A nanobody against an Xre/MbcA/ParS-like antitoxin, one swap at a time

The target is the antitoxin Xre/MbcA/ParS-like toxin-binding domain-containing protein from Mycobacteriaceae, possibly just one domain of it.

Target sequence: MLVFPTFQVAADDTLLPGLGRIVATLARGTADSWQIALWMRTSSDQLHGRTPHEALQQGRSDAVERLAAQTATRWRSH

Starting nanobody sequence: QVQLVETGGGLVQPGGSLRLSCTASGFTFIMLLMTWYRQAPGKQRELVAVIRVFEGSINYTDSVRGRFTISRDNTKNMVYLQMNSLKPEDTAVYYCNVNGTDSWGQGTQVTVSS

Computed backbone of the complex, before any changes:
């Protein structure tokens, strides 16, 4: 069985731990992939001026997931 | 859970072409980050190509730029790697990844032999 050292793979900056769960959460509020892509690049006061992408790169996946859940709920109620 | 299946590898002569396919299955999801990596025997896995939808960017490692093309089909949850002008140093197991998942497929072997 191949064992991949996660730290070395993460150093190539193409891994964003938590992204899959955040996308799944947002998808509960929209089927529009463009809307989710834009959300990932939109700064938020709840992320202290960071975009969700920047916050994930800095390891703040819990904060991003909480914001994603709130966002998906808002998208469904409008 | 997401499952990734790579296909399209094989044995080709230098200068040949192959098209690799990656199918993401399991529950439906939206692909925002799509990558191809490769791992040659005795070497670390290295990045080959990446699409970052949320940045609108596509990037390649220098050794494949101009020869390889990453693409996707959103309606089929598929990612492709078109490989032209293949060289012996391209010999490796190729792996795809979507959205940075920890789940890896078995990969597909590409062998370029004179």
């Amino acid at each position: 069985m191949l064992v991949f050292p996660t730290f070395q793979v993460a150093a190539d900056d193409t891994l964003l731990p938590g992204l899959g769960r955040i996308v799944a959460t947002l998808a509960r509020g929209t089927a529009d992939s463009w809307q989710i892509a834009l959300w990932m690049r939109t700064s938020s006061d709840q992320l202290h001026g960071r975009t969700p992408h920047e916050a994930l790169q800095q390891g703040r996946s819990d904060a991003v997931e909480r914001l994603a859940a709130q966002t998906a709920t808002r998208w469904r109620s409008h | 859970q997401v499952q990734l299946v790579e296909t399209g590898g094989g044995l080709v002569q230098p200068g040949g072409s192959l098209r690799l396919s990656c199918t993401a299955s399991g529950f439906t999801f939206i692909m925002l980050l799509m990558t191809w990596y490769r791992q040659a025997p005795g070497k670390q896995r290295e990045l080959v190509a990446v699409i970052r939808v949320f940045e609108g960017s596509i990037n390649y490692t220098d050794s494949v730029r101009g020869r390889f093309t990453i693409s996707r089909d959103n309606t089929k949850n598929m990612v492709y790697l078109q490989m032209n002008s293949l060289k012996p140093e391209d010999t490796a197991v190729y792996y795809c990844n979507v959205n940075g998942t920890d789940s890896w497929g078995q990969g597909t072997q590409v062998t370029v032999s004179s």

Every structure and every outcome below was computed by a structural model rather than measured, so read the effects as likely but unverified. Residues are numbered straight along each chain as shown, not by an antibody scheme.

Trial 1 puts glycine in place of Val53, in the binder's CDR2. There is reason to expect that this swap makes binding to the target much weaker, so the parent sequence stays as it is. Val53 has only a marginal contact with the target's Ala37, and with glycine the model can't place the interface reliably. That small contact hardly accounts for so large a predicted loss. Glycine has no side chain and tends to loosen a loop, which may be part of it.

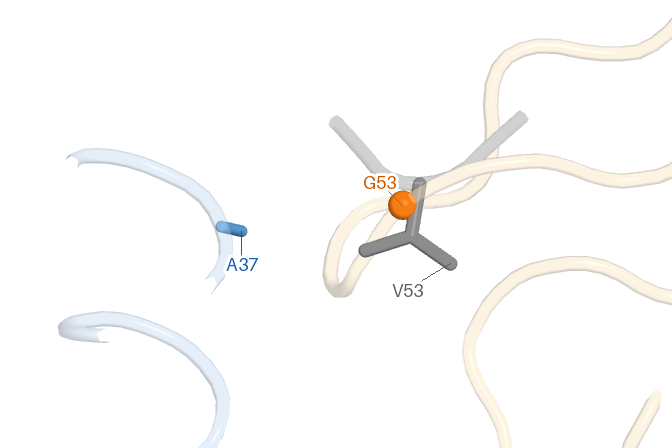
Glycine in place of Val53, laid onto the earlier design's pose near the target's Ala37, with the old side chain gray, the new one orange and the target blue. Dashes in these pictures mark polar contacts in a single prediction; only those that persist from model to model count as bonds in the text.

Trial 2 combines two swaps: tyrosine in place of Ile30 in CDR1 and serine in place of Arg52 in CDR2. Carrying both, the complex with the target is predicted to be less stable than the parent sequence's, and neither swap is kept. Ile30 sits against the target's Val23 and Ser33, while Arg52 only grazes the target's Asp13 and Thr14. Neither new side chain gets a dependable placement. Serine gives up a positive charge near Asp13, which may cost something, but the pair can't be untangled from this result.

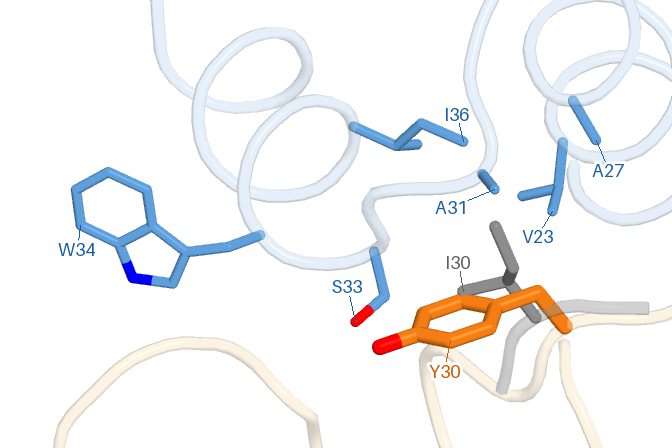
Tyrosine in place of Ile30, laid onto the earlier design's pose, with the target's Val23, Ser33 and Ile36 among the residues drawn.

Trial 3 goes back to the same CDR1 position with alanine in place of Ile30. The swap is predicted to render the binder less potent at binding the target, and the parent sequence is again unchanged. Here the swap is alone, so the loss belongs to position 30. Alanine is still nonpolar but much smaller than isoleucine, so it probably covers less of the target's Val23 and Ser33. The model gives no trustworthy pose to check that against.

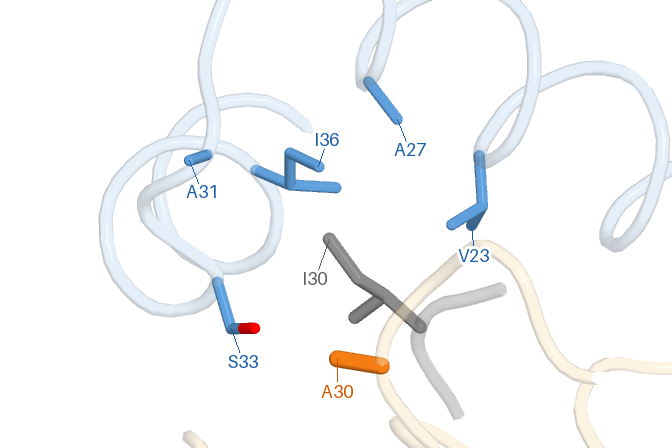
Alanine in place of Ile30, with the target's Val23, Ala27 and Ser33 among the residues drawn.

Trial 4 brings in two tyrosines, one in place of Leu32 in CDR1 and one in place of Arg52 in CDR2. This double variant of the binder is predicted to lose a great deal of affinity, so it is dropped. Leu32 rests on the target's Val23, and Arg52 has the same slight contact with the target's Asp13 and Thr14 as before. Tyrosine is bulkier and more polar than leucine, which may suit the spot by Val23 poorly, but nothing here says which of the two swaps does the damage.

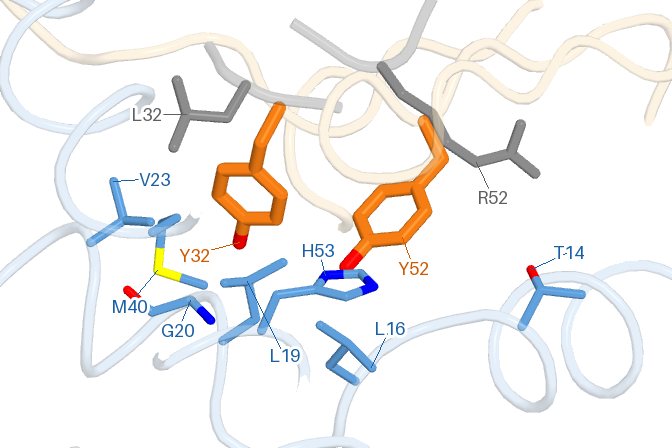
Tyrosine in place of Leu32 and of Arg52, with the target's Thr14, Leu19 and Val23 among the residues drawn.

Trial 5 moves to CDR3, with methionine in place of Asn99. In this variant, the binder's hold on the target is predicted to be far weaker, and asparagine stays. Asn99 lies against the target's Leu19. You might expect a greasy methionine to like a leucine, so the listed contact doesn't explain the result, and the model offers no reliable pose for the variant.

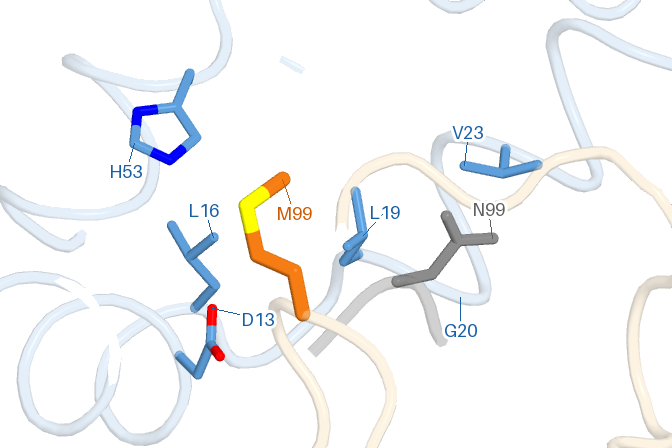
Methionine in place of Asn99, with the target's Leu19, Gly20 and Val23 among the residues drawn.

Trial 6 places serine in place of Gly100, also in CDR3. There is reason to expect that this swap makes binding to the target stronger, and it joins the parent sequence from here on. Gly100 has only a faint contact with the target's Leu15 and Leu16. Ser100 lies firmly against both, and its side chain hydrogen-bonds to the backbone of the target's Leu16. The binder's Tyr95 loses its contact with the target's Phe4 along the way. The likely gain is a small polar side chain where there was none.

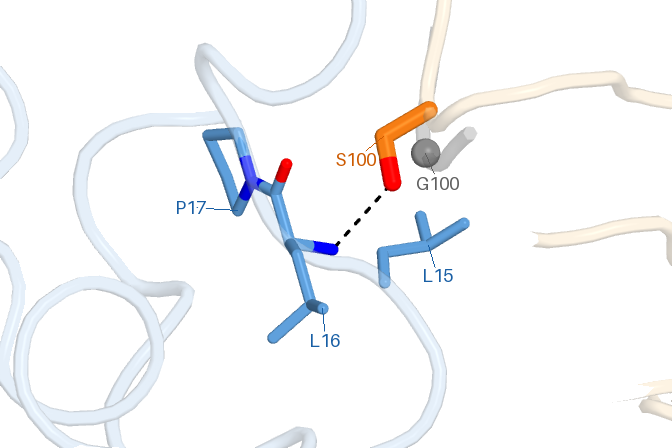
Serine in place of Gly100, beside the target's Leu15, Leu16 and Pro17.

Trial 7 tries glutamine in place of Phe54, in CDR2. Carrying it, the complex with the target is predicted to be far less stable than the parent sequence's, and the phenylalanine stays. Phe54 touches the target's Leu16, Ala37, Met40, Arg41 and His53, and its backbone hydrogen-bonds to Arg41. Glutamine is polar and not aromatic, so it is probably a poor match for the nonpolar part of that surface. No pose for it can be relied on.

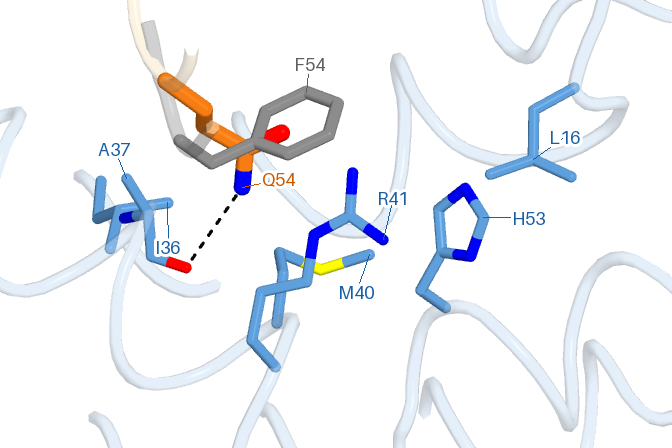
Glutamine in place of Phe54, with the target's Leu16, Ala37, Met40 and His53 among the residues drawn.

Trial 8 tests tyrosine in place of Ile30 by itself, now with Ser100 in the background. The swap is predicted to render the binder much less potent at binding the target, and isoleucine is kept. In this parent sequence Ile30 contacts the target's Val23, Ser33 and Ile36. With Arg52 untouched, the loss can be put down to the tyrosine, whose polar hydroxyl and larger ring may fit badly beside Val23 and Ile36.

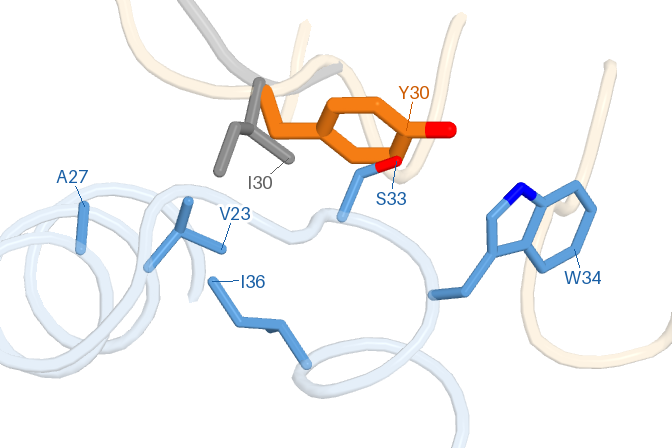
Tyrosine in place of Ile30, laid onto the earlier design's pose, with the target's Val23, Ser33 and Ile36 among the residues drawn.

Trial 9 pairs methionine in place of Ile30 with aspartate in place of Ser100. This variant of the binder is predicted to lose much of its affinity, and neither swap goes forward. Two working spots are disturbed together: Ile30 on the target's Val23, Ser33 and Ile36, and Ser100 on the target's Leu15 and Leu16. Aspartate puts a negative charge next to two leucines, which is probably unhelpful, though the share owed to methionine stays unknown.

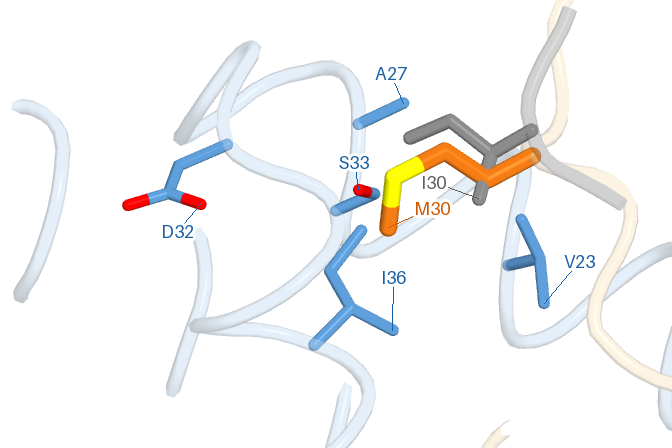
Methionine in place of Ile30, laid onto the earlier design's pose, with the target's Val23, Ser33 and Ile36 among the residues drawn.

Trial 10 puts valine in place of Ser100. In this variant, the binder's hold on the target is predicted to be far weaker, so serine remains. Valine might look natural next to the target's Leu15 and Leu16, but its side chain can't make the hydrogen bond that Ser100 makes to the backbone of Leu16. Losing that bond is a reasonable explanation, although the variant has no dependable pose to confirm it.

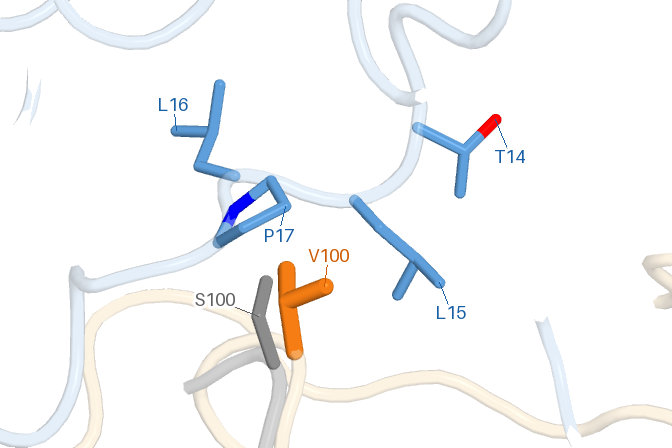
Valine in place of Ser100, laid onto the earlier design's pose, with the target's Leu15, Leu16 and Pro17 among the residues drawn.

Trial 11 has phenylalanine in place of Asp102, near the end of CDR3. There is reason to expect that this swap makes binding to the target much weaker, and the parent sequence keeps its aspartate. Asp102 has no lasting contact with the target, so the contacts don't explain the drop. All that's certain is that a small charged side chain has become a large greasy one.

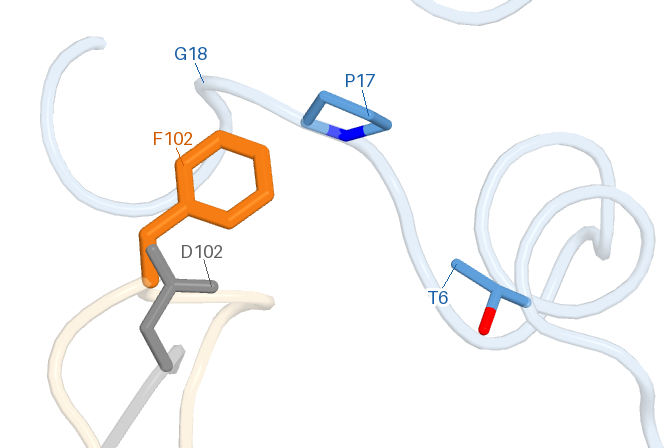
Phenylalanine in place of Asp102, with the target's Thr6, Pro17 and Gly18 drawn.

Trial 12 sets alanine in place of Asn97, at the other end of CDR3. Carrying it, the complex with the target is predicted to be far less stable than the parent sequence's, and the swap is discarded. Asn97 only brushes the target's Leu15, too little to account for such a fall. Whatever asparagine does here, its contacts with the target don't show it.

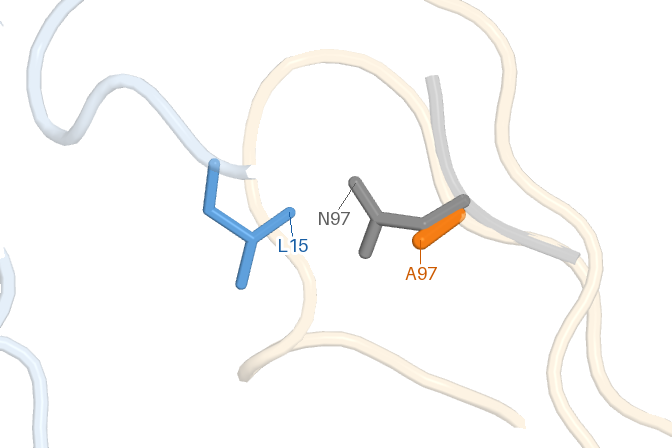
Alanine in place of Asn97, laid onto the earlier design's pose near the target's Leu15.

Trial 13 returns to CDR2 with alanine in place of Phe54. The swap is predicted to render the binder less potent at binding the target, and phenylalanine stays. This time there is a usable pose. Ala54 still touches the target's Ala37 and keeps the backbone hydrogen bond to Arg41, but contact with Leu16, Met40 and His53 is gone, as is the packing against Arg41. Nearby, the binder's Leu32 picks up the target's Ile36, while Leu33 lets go of Leu16 and Glu55 no longer packs against His53. The simplest reading is that alanine is too small to cover this patch.

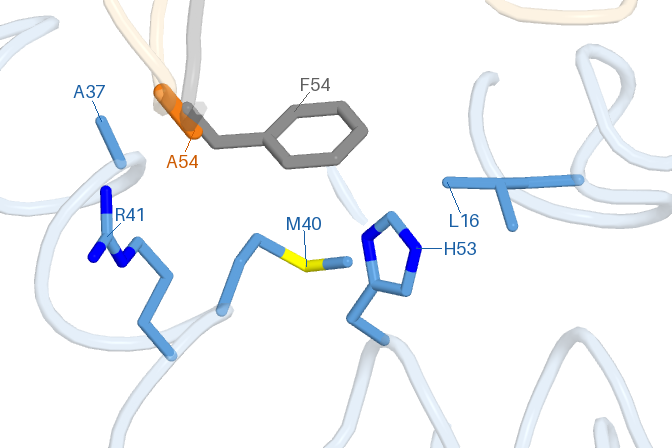
Alanine in place of Phe54, with the target's Leu16, Ala37, Met40, Arg41 and His53 drawn.

Trial 14 joins asparagine in place of Thr35, at the end of CDR1, with tyrosine in place of Phe54. This variant of the binder is predicted to lose affinity heavily, and the parent sequence is left alone. Thr35 has just a slight contact with the target's Thr14, whereas Phe54 has the broad set already described. Tyrosine keeps the aromatic ring and adds a hydroxyl, but since it arrives with Asn35, this isn't a clean test of tyrosine.

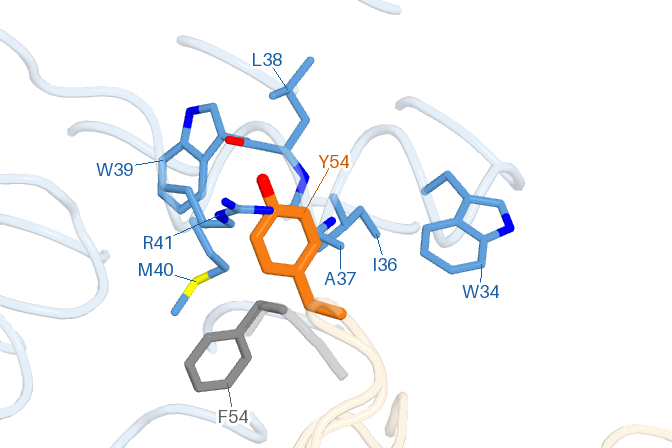
Tyrosine in place of Phe54, laid onto the earlier design's pose, with the target's Ala37, Met40 and Arg41 among the residues drawn.

Trial 15 has glycine in place of Glu55, the next residue in CDR2. In this variant, the binder's hold on the target is predicted to be far weaker, so glutamate is retained. Glu55 both packs against the target's His53 and hydrogen-bonds to it. Glycine has no side chain to do either, which is a likely reason for the loss.

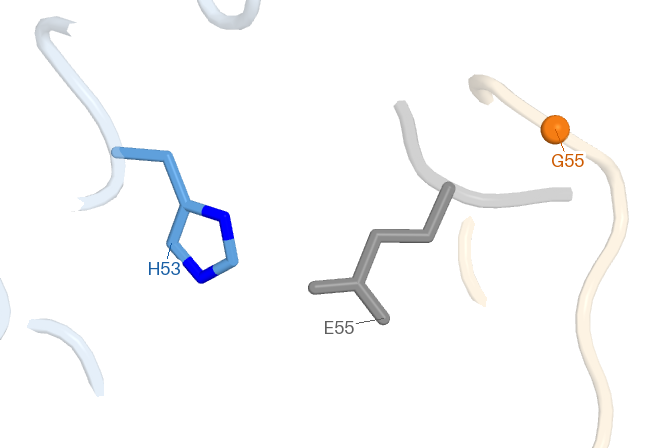
Glycine in place of Glu55, laid onto the earlier design's pose near the target's His53.

Trial 16 swaps in tryptophan in place of Phe54. There is reason to expect that it makes binding to the target stronger, and the parent sequence now carries Trp54. The new side chain covers the target's Leu16, Ala37, Met40 and His53, and adds a hydrogen bond to His53. In this model it gives up the packing and backbone hydrogen bond to Arg41. Around it, the binder's Leu32 gains the target's Ile36, Leu33 loses Leu16, and Glu55 loses its packing on His53. Tryptophan is a larger aromatic that, unlike phenylalanine, can also hydrogen-bond, and that probably outweighs the losses.

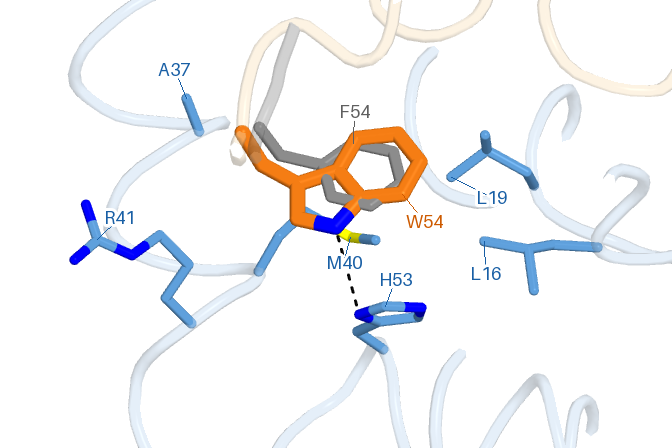
Tryptophan in place of Phe54, with the target's Leu16, Ala37, Met40, Arg41 and His53 among the residues drawn.

Trial 17 changes two neighbours in CDR3, with isoleucine in place of Thr101 and serine in place of Asp102. Carrying both, the complex with the target is predicted to be more stable than the parent sequence's, and both are adopted. The contacts say little about why. Neither original residue has a steady contact; Ile101 just reaches the target's Gly20, and Ser102 still has nothing lasting. Elsewhere, the binder's Arg45 gains the target's Phe7. The credit has to be shared, because neither swap is tried alone.

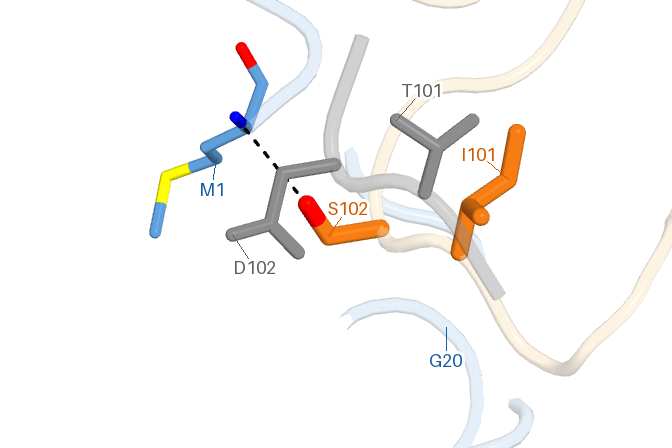
Isoleucine in place of Thr101 and serine in place of Asp102, with the target's Met1 and Gly20 drawn.

Trial 18 takes up position 97 again, with leucine in place of Asn97. The swap is predicted to render the binder less potent at binding the target, and asparagine stays. Leu97 touches the target's Leu15 as lightly as Asn97 does, so the extra grease buys no new contact. Meanwhile Glu55 loses its hydrogen bond to His53, and both Ser100 and Trp104 lose their packing on Leu15. Those losses fit the weaker prediction.

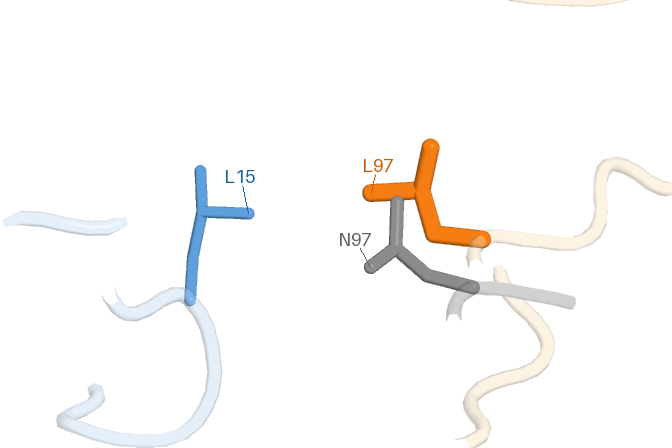
Leucine in place of Asn97, beside the target's Leu15.

Trial 19 reverses an earlier change, with phenylalanine in place of Trp54. This variant of the binder is predicted to lose affinity, so tryptophan stays. In the current parent sequence, Trp54 packs on the target's Leu16, Ala37, Met40, Arg41 and His53, with a backbone hydrogen bond to Arg41 and another hydrogen bond to His53. Phe54 keeps the backbone bond and most of the packing but loses the packing on Arg41 and the bond to His53. Glu55 regains its packing on His53, which evidently doesn't make up the difference in the model.

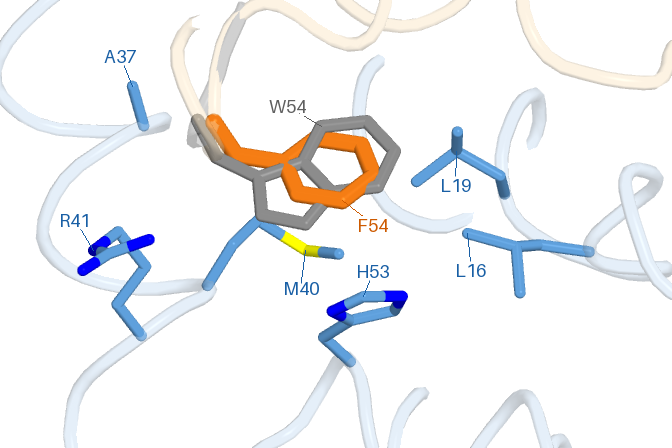
Phenylalanine in place of Trp54, with the target's Leu16, Ala37, Met40, Arg41 and His53 among the residues drawn.

That leaves the parent sequence after trial 17 as the overall best. It differs from the start by Trp54, Ser100, Ile101 and Ser102, and is predicted to bind far better than the starting design.

Final nanobody sequence: QVQLVETGGGLVQPGGSLRLSCTASGFTFIMLLMTWYRQAPGKQRELVAVIRVWEGSINYTDSVRGRFTISRDNTKNMVYLQMNSLKPEDTAVYYCNVNSISSWGQGTQVTVSS

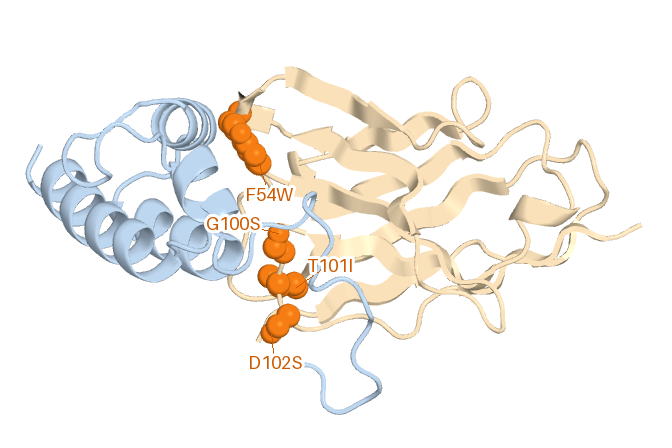
The whole final complex, with the target in pale blue, the binder in pale orange and the side chains that differ from the start as orange spheres.

So what does this target want from a binder? The predictions favor a large aromatic at position 54, over the target's Leu16, Ala37, Met40 and His53. Tryptophan comes out ahead of phenylalanine in both directions, while alanine and glutamine do worse than phenylalanine; tyrosine is unresolved because it was only tried alongside Asn35. Next door, keep Glu55 for the target's His53, and avoid glycine there and at position 53.

In CDR1, position 30 favors isoleucine against the target's Val23 and Ser33. Alanine and tyrosine each look worse alone, and methionine was only seen together with Asp100. Leu32 also sits on nonpolar surface, Val23 and Ile36, but its one swap came with a second, so treat keeping it as sensible rather than shown.

In CDR3, position 100 favors a small side chain that can hydrogen-bond to the backbone of the target's Leu16. Serine does this; glycine and valine can't, and aspartate remains open because it came with Met30. Asn97 and Asn99 are best left alone, even though their side-chain contacts don't fully say why. Isoleucine at 101 and serine at 102 help as a pair, for reasons that stay unclear, and a bulky phenylalanine at 102 is one to avoid.